The target was a deazaflavin-dependent oxidoreductase of the nitroreductase family: MDERIVRNQAVIEEFRANGGVVGGAYEGRDLLLLHHQGARTGASHISPLCYLPAGEALVVVAANGGRPNHPGWYHNLVARPEVEVEVGADRRSATARIAQGTERDALVQRFHQETPFFTRFADAAGREIPVVVIEPR

The starting antibody Fv, numbered sequentially along each chain, was: VH: EVQLQQFGAELVKPGASVKISCKASGYDITLYAMDWVKQSHGKSLEWIGDIFLFFDTTVYNQKFKGKATLTVDKSSSTAYMELRSLTSEDTAIYYCARGGLFSLDHWGQGTSVTVSS VL: DIVMTQSPSSLSVSAGEKVTMSCKSSQSLLSKYKKISYLAWYQQKPGQPPKLLISGASTRASGVPDRFTGSGSGTDFTLTISSVQAEDLAVYYCQNIKRVPLTFGAGTKLELK

All structures and binding outcomes described here were computed predictions, not measurements.

## Candidate 1: heavy-chain F54, light-chain S31

Heavy-chain F54->L replaced a ring lying against target R7, A25 and Y26, while light-chain S31->W replaced a serine hydrogen-bonded to target E114. The predicted effect on binding was unfavorable, so the starting design remained the running best. No reliable complex emerged. Either the lost ring or the added bulk could have been responsible.

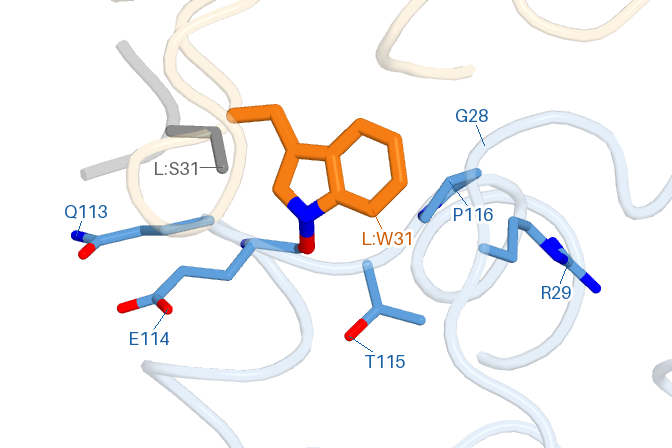
Light-chain S31->W is shown near target Q113, E114 and P116, with the old side chain gray, the new one orange and target residues blue. The close-ups each come from a single predicted structure, whose polar contacts are dashed; the text counts only contacts that most of the models share.

## Candidate 2: light-chain K98

Light-chain K98->Y replaced a lysine that touched target Q113 and hydrogen-bonded to its backbone. Against the running best, the candidate was predicted to be worse and was dropped. Its placement on the target was uncertain, leaving no contacts to explain the result.

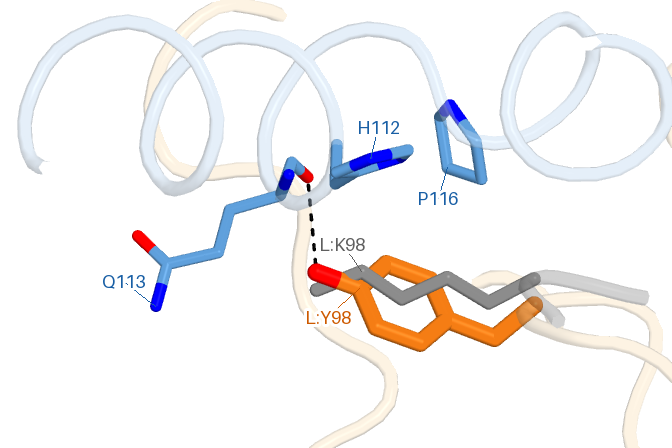
Light-chain K98->Y is shown with target H112, Q113 and P116.

## Candidate 3: heavy-chain T57, light-chain Y33

Heavy-chain T57->L removed a hydrogen bond to the backbone of target G65 and altered a contact with target F121. Light-chain Y33->N replaced a tyrosine that lay against target D30, L52, P53 and E114 and hydrogen-bonded to D30. Predicted recognition was poorer than in the running best, and neither replacement was kept. The complex could not be modelled reliably. Asparagine probably covered less surface than tyrosine, but the two effects were not separated.

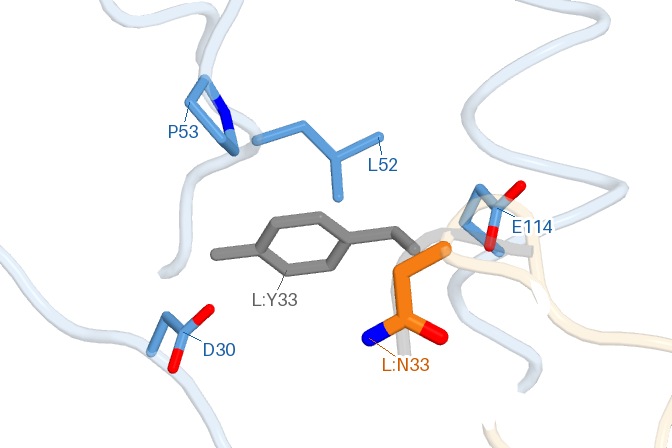
Light-chain Y33->N is overlaid on the earlier design's pose, beside target D30, L52, P53 and E114.

## Candidate 4: heavy-chain L31

Heavy-chain L31->D changed a CDR-H1 leucine that only grazed target G24 and A25. With this replacement, the antibody was predicted to bind more strongly, and it became the running best. The aspartate settled against target G24. A short, polar side chain plausibly suited this site better than a hydrophobic one with little to bury itself against.

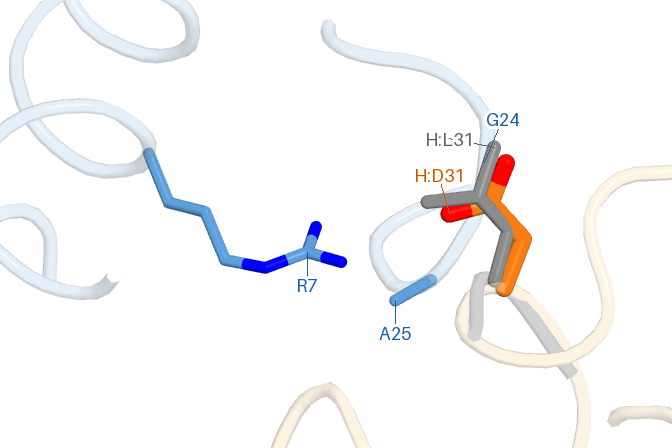
Heavy-chain L31->D is shown with target R7, G24 and A25.

## Candidate 5: heavy-chain F54

Heavy-chain F54->L, now made alone, removed the CDR-H2 ring that met target R7, A25 and Y26. Predicted binding trailed that of the running best, so phenylalanine stayed. No dependable binding orientation was found. Leucine preserved hydrophobicity but probably lacked the broad, flat face that fits well against arginine and tyrosine.

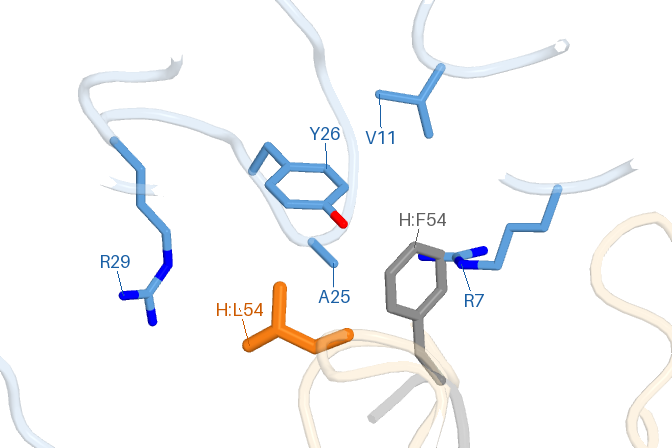
Heavy-chain F54->L is shown among target R7, V11, A25 and Y26.

## Candidate 6: light-chain Y38

Light-chain Y38->L replaced a CDR-L1 tyrosine resting on target P116. The computed effect on binding was strongly unfavorable, and the running best stood. The candidate had no well-defined position on the target. Aromatic rings often stack favorably on proline, and leucine may have suffered from having neither the ring nor its hydroxyl.

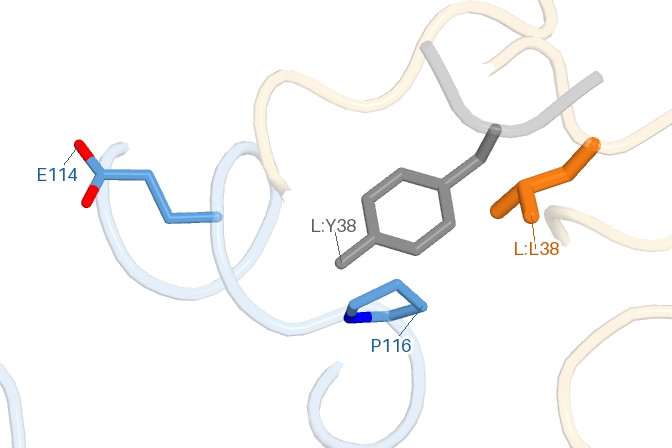
Light-chain Y38->L is shown beside target E114 and P116.

## Candidate 7: heavy-chain F52

Heavy-chain F52->V shortened a CDR-H2 side chain in contact with target A25. Compared with the running best, the prediction was worse, and the replacement was discarded. New contacts could not be assigned with confidence. Because alanine projects so little, valine may have been too short to reach it.

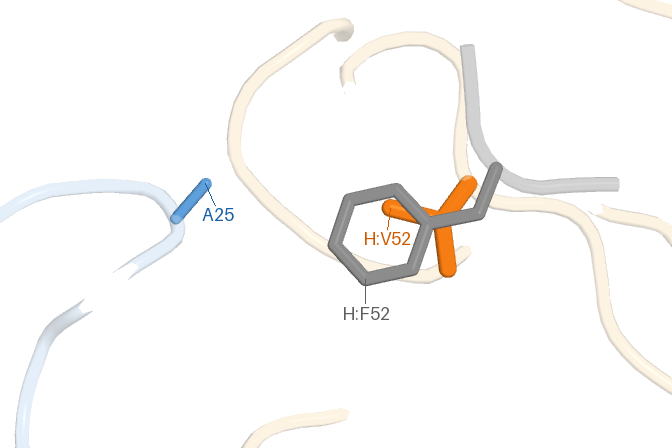
Heavy-chain F52->V is shown next to target A25.

## Candidate 8: light-chain Y38

Light-chain Y38->E put an acid in place of the ring on target P116. Modelled recognition was poorer than in the running best, so tyrosine was retained. No trustworthy arrangement of the complex resulted. Glutamate presumably offered proline little packing surface and may have brought unwelcome negative charge near target E114.

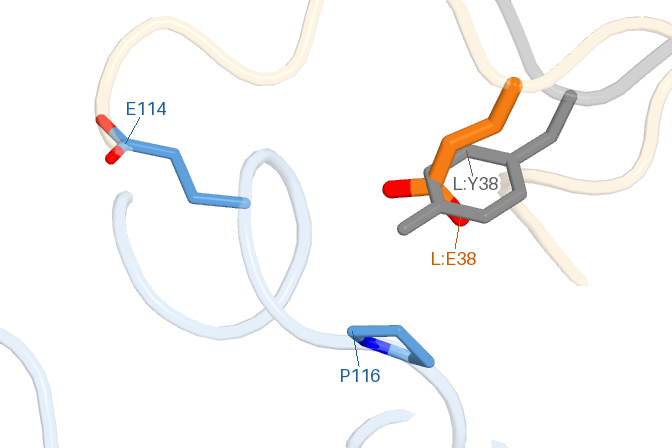
Light-chain Y38->E is shown beside target E114 and P116.

## Candidate 9: light-chain S31 and K32

Light-chain S31->A and K32->E changed neighbors in CDR-L1. The serine had hydrogen-bonded to both the side chain and backbone of target E114, which the lysine engaged through its own backbone. Bearing both replacements, the antibody was expected to bind more strongly and became the running best.

Alanine nestled against target E114, and the new glutamate kept the backbone bond. Light-chain Y38 gained a hydrogen bond to the backbone of target E114. Meanwhile, light-chain Y33 lost its bond to target D30 and its contact with target L52, and light-chain V100 left target R120. The smaller residue may have let the loop reseat, although the charge reversal could also have contributed.

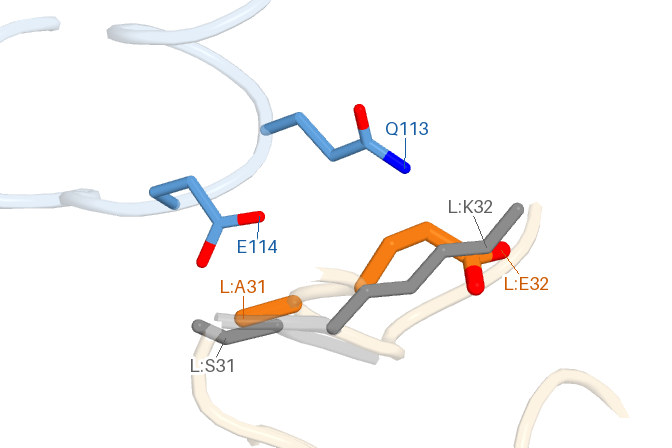
Light-chain S31->A and K32->E are shown with target Q113 and E114.

## Candidate 10: light-chain A31

Light-chain A31->H enlarged the alanine sitting against target E114. Predicted binding fell far behind that of the running best, and alanine stayed. The antibody could not be placed confidently. Crowding was a likely cause, consistent with the earlier candidate carrying tryptophan here.

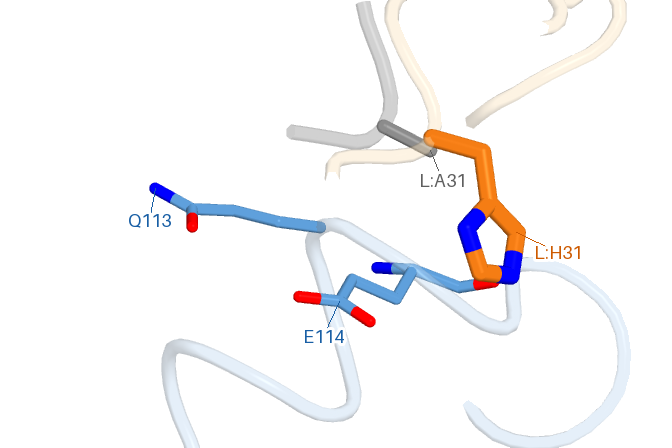
Light-chain A31->H is shown with target Q113 and E114.

## Candidate 11: heavy-chain T57, light-chain R99

Heavy-chain T57->L changed a residue touching target G65 and F121, and light-chain R99->N removed an arginine that contacted and hydrogen-bonded to target H112. The predicted effect on binding was roughly neutral, and the running best was unchanged. Leucine met target F117, R120 and F121, whereas asparagine only brushed target P116. Added hydrophobic contact may have offset the lost bond, or neither replacement may have mattered much.

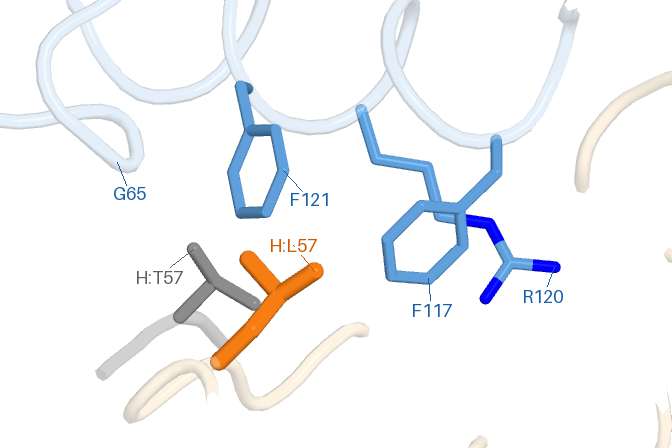
Heavy-chain T57->L is shown among target G65, F117, R120 and F121.

## Candidate 12: heavy-chain F55

Heavy-chain F55->D replaced a CDR-H2 ring surrounded by target A25, Y26, F117 and F121. Against the running best, the candidate was predicted to be far worse and was rejected. It yielded no reliable bound structure. Aspartate probably both sacrificed aromatic packing and put a charge against a largely nonpolar patch.

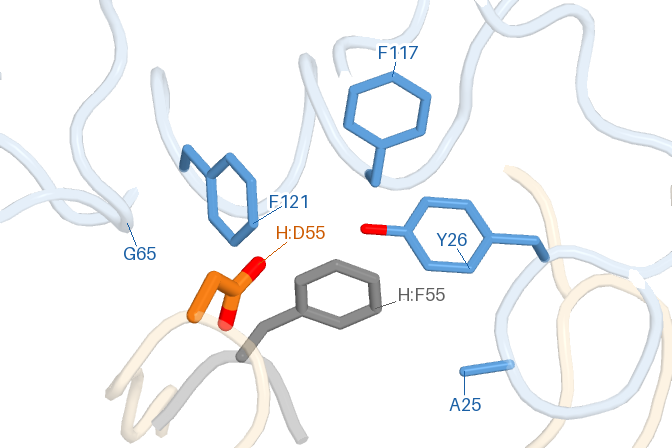
Heavy-chain F55->D is shown among target A25, Y26, F117 and F121.

## Candidate 13: heavy-chain L53, light-chain K98

Heavy-chain L53->Y changed a CDR-H2 residue with no consistent target contact, and light-chain K98->Y replaced the CDR-L3 lysine lying against target Q113. Predicted recognition was greatly improved, and both replacements entered the running best.

Heavy-chain Y53 only skimmed target E3 and R7. Light-chain Y98 lay against target Q113 and P116 and hydrogen-bonded to the Q113 backbone. The backbone of light-chain L30 also gained a bond to target Q113, while heavy-chain T57 exchanged contact with target G65 for target R120. The fuller engagement of Q113 plausibly helped. Yet K98->Y alone had been unfavorable in the starting design, so any benefit from it apparently depended on its partner or on the intervening replacements.

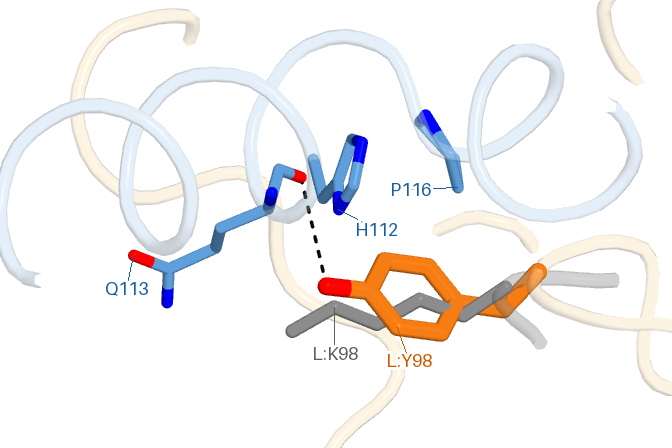
Light-chain K98->Y is shown with target H112, Q113 and P116.

## Candidate 14: light-chain Y38

Light-chain Y38->F removed only the hydroxyl from the tyrosine that touched target P116 and bonded to the backbone of target E114. With this replacement, the antibody was predicted to bind far less strongly than the running best, which was retained. The ring still met target P116, but the hydrogen bond was gone, and heavy-chain T57 lost contact with target R120. Together with the leucine and glutamate candidates, this suggested that the site favored a ring carrying a hydrogen-bonding group.

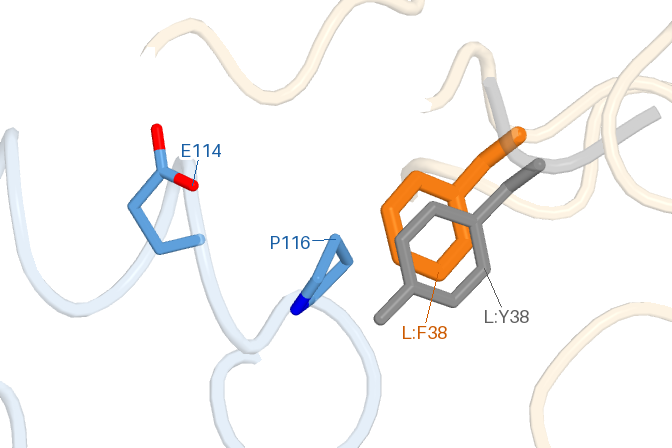
Light-chain Y38->F is shown beside target E114 and P116.

## Candidate 15: heavy-chain Y53 and F54

Heavy-chain Y53->K and F54->M removed adjacent rings. The tyrosine had lightly touched target E3 and R7, while the phenylalanine had covered target R7, A25 and Y26 and bonded to R7 through its backbone. Computed binding lagged far behind that of the running best, and neither replacement was kept.

Lysine found no stable partner. Methionine still touched target R7 and A25 but lost the Y26 contact and the backbone bond, although heavy-chain D31 gained a backbone-to-backbone bond with target A25. Lost aromatic packing was a plausible cause, as with F54->L, but lysine near target R7 could also have been costly.

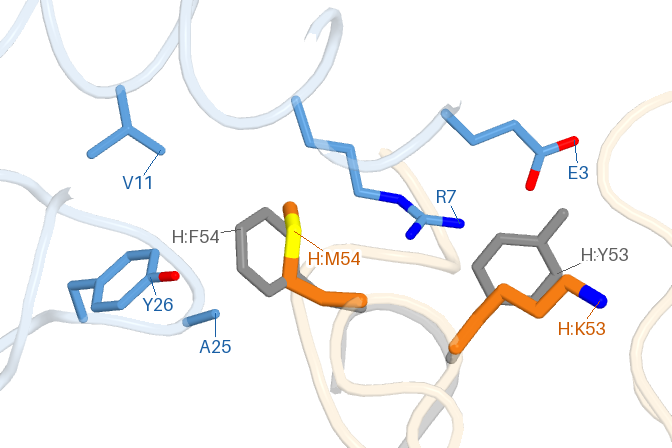
Heavy-chain Y53->K and F54->M are shown with target E3, R7, A25 and Y26.

## Candidate 16: heavy-chain D31 and Y53

Heavy-chain D31->Y replaced the aspartate against target G24, and heavy-chain Y53->N replaced the ring skimming target E3 and R7. The predicted effect on binding was unfavorable, and the running best stood. The backbone of the new tyrosine bonded to that of target A25, and the asparagine backbone bonded to target R7. However, heavy-chain F54 lost its bond to target R7, heavy-chain T57 its contact with target R120, and heavy-chain K74 its salt bridge with target E3. These losses may have outweighed the gains, though neither replacement could be singled out.

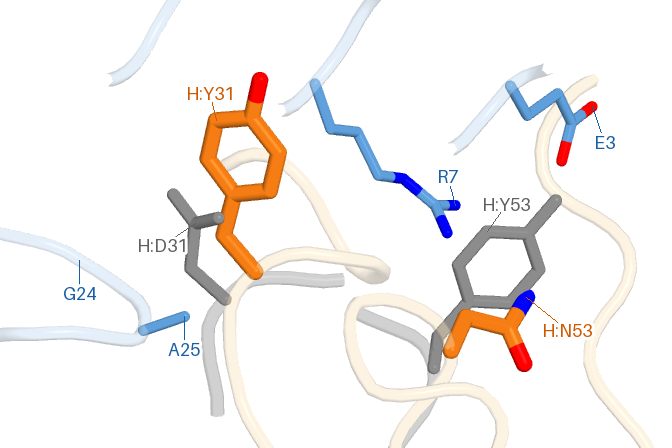
Heavy-chain D31->Y and Y53->N are shown with target E3, R7, G24 and A25.

## The overall best design

The best design was candidate 13, which carried heavy-chain L31->D and L53->Y with light-chain S31->A, K32->E and K98->Y. It was predicted to bind far better than the starting design, and its interface was modelled with confidence.

Its sequence was: VH: EVQLQQFGAELVKPGASVKISCKASGYDITDYAMDWVKQSHGKSLEWIGDIFYFFDTTVYNQKFKGKATLTVDKSSSTAYMELRSLTSEDTAIYYCARGGLFSLDHWGQGTSVTVSS VL: DIVMTQSPSSLSVSAGEKVTMSCKSSQSLLAEYKKISYLAWYQQKPGQPPKLLISGASTRASGVPDRFTGSGSGTDFTLTISSVQAEDLAVYYCQNIYRVPLTFGAGTKLELK

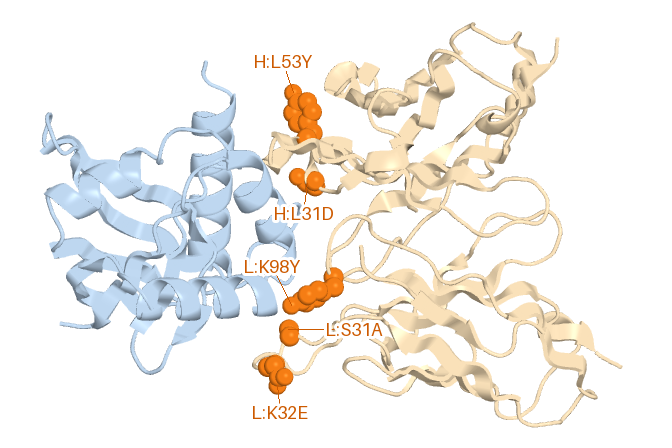
The whole final complex is shown with the target pale blue, the binder pale orange and side chains that differ from the start as orange spheres.

## What the predictions favored

On the heavy chain, the predictions favored aromatic side chains at positions 52, 54 and 55, together covering target R7, A25, Y26 and F117. Aspartate was preferred to leucine at heavy-chain 31. Tyrosine appeared useful at heavy-chain 53, though it was never tested alone. Heavy-chain D50 and K74 formed salt bridges with target R120 and E3, respectively, as did light-chain K34 with target D30, but these positions were never varied.

On the light chain, the predictions favored hydrogen bonds and close packing around target Q113, E114 and P116. This meant tyrosine with its hydroxyl at light-chain 38, a small residue at light-chain 31 and, in the final context, tyrosine at light-chain 98. The backbone of light-chain residues 32 to 34 also bonded to target E114.

The predictions argued against removing the heavy-chain rings, placing an acid at heavy-chain 55, adding bulk at light-chain 31, or replacing light-chain Y38, even with phenylalanine.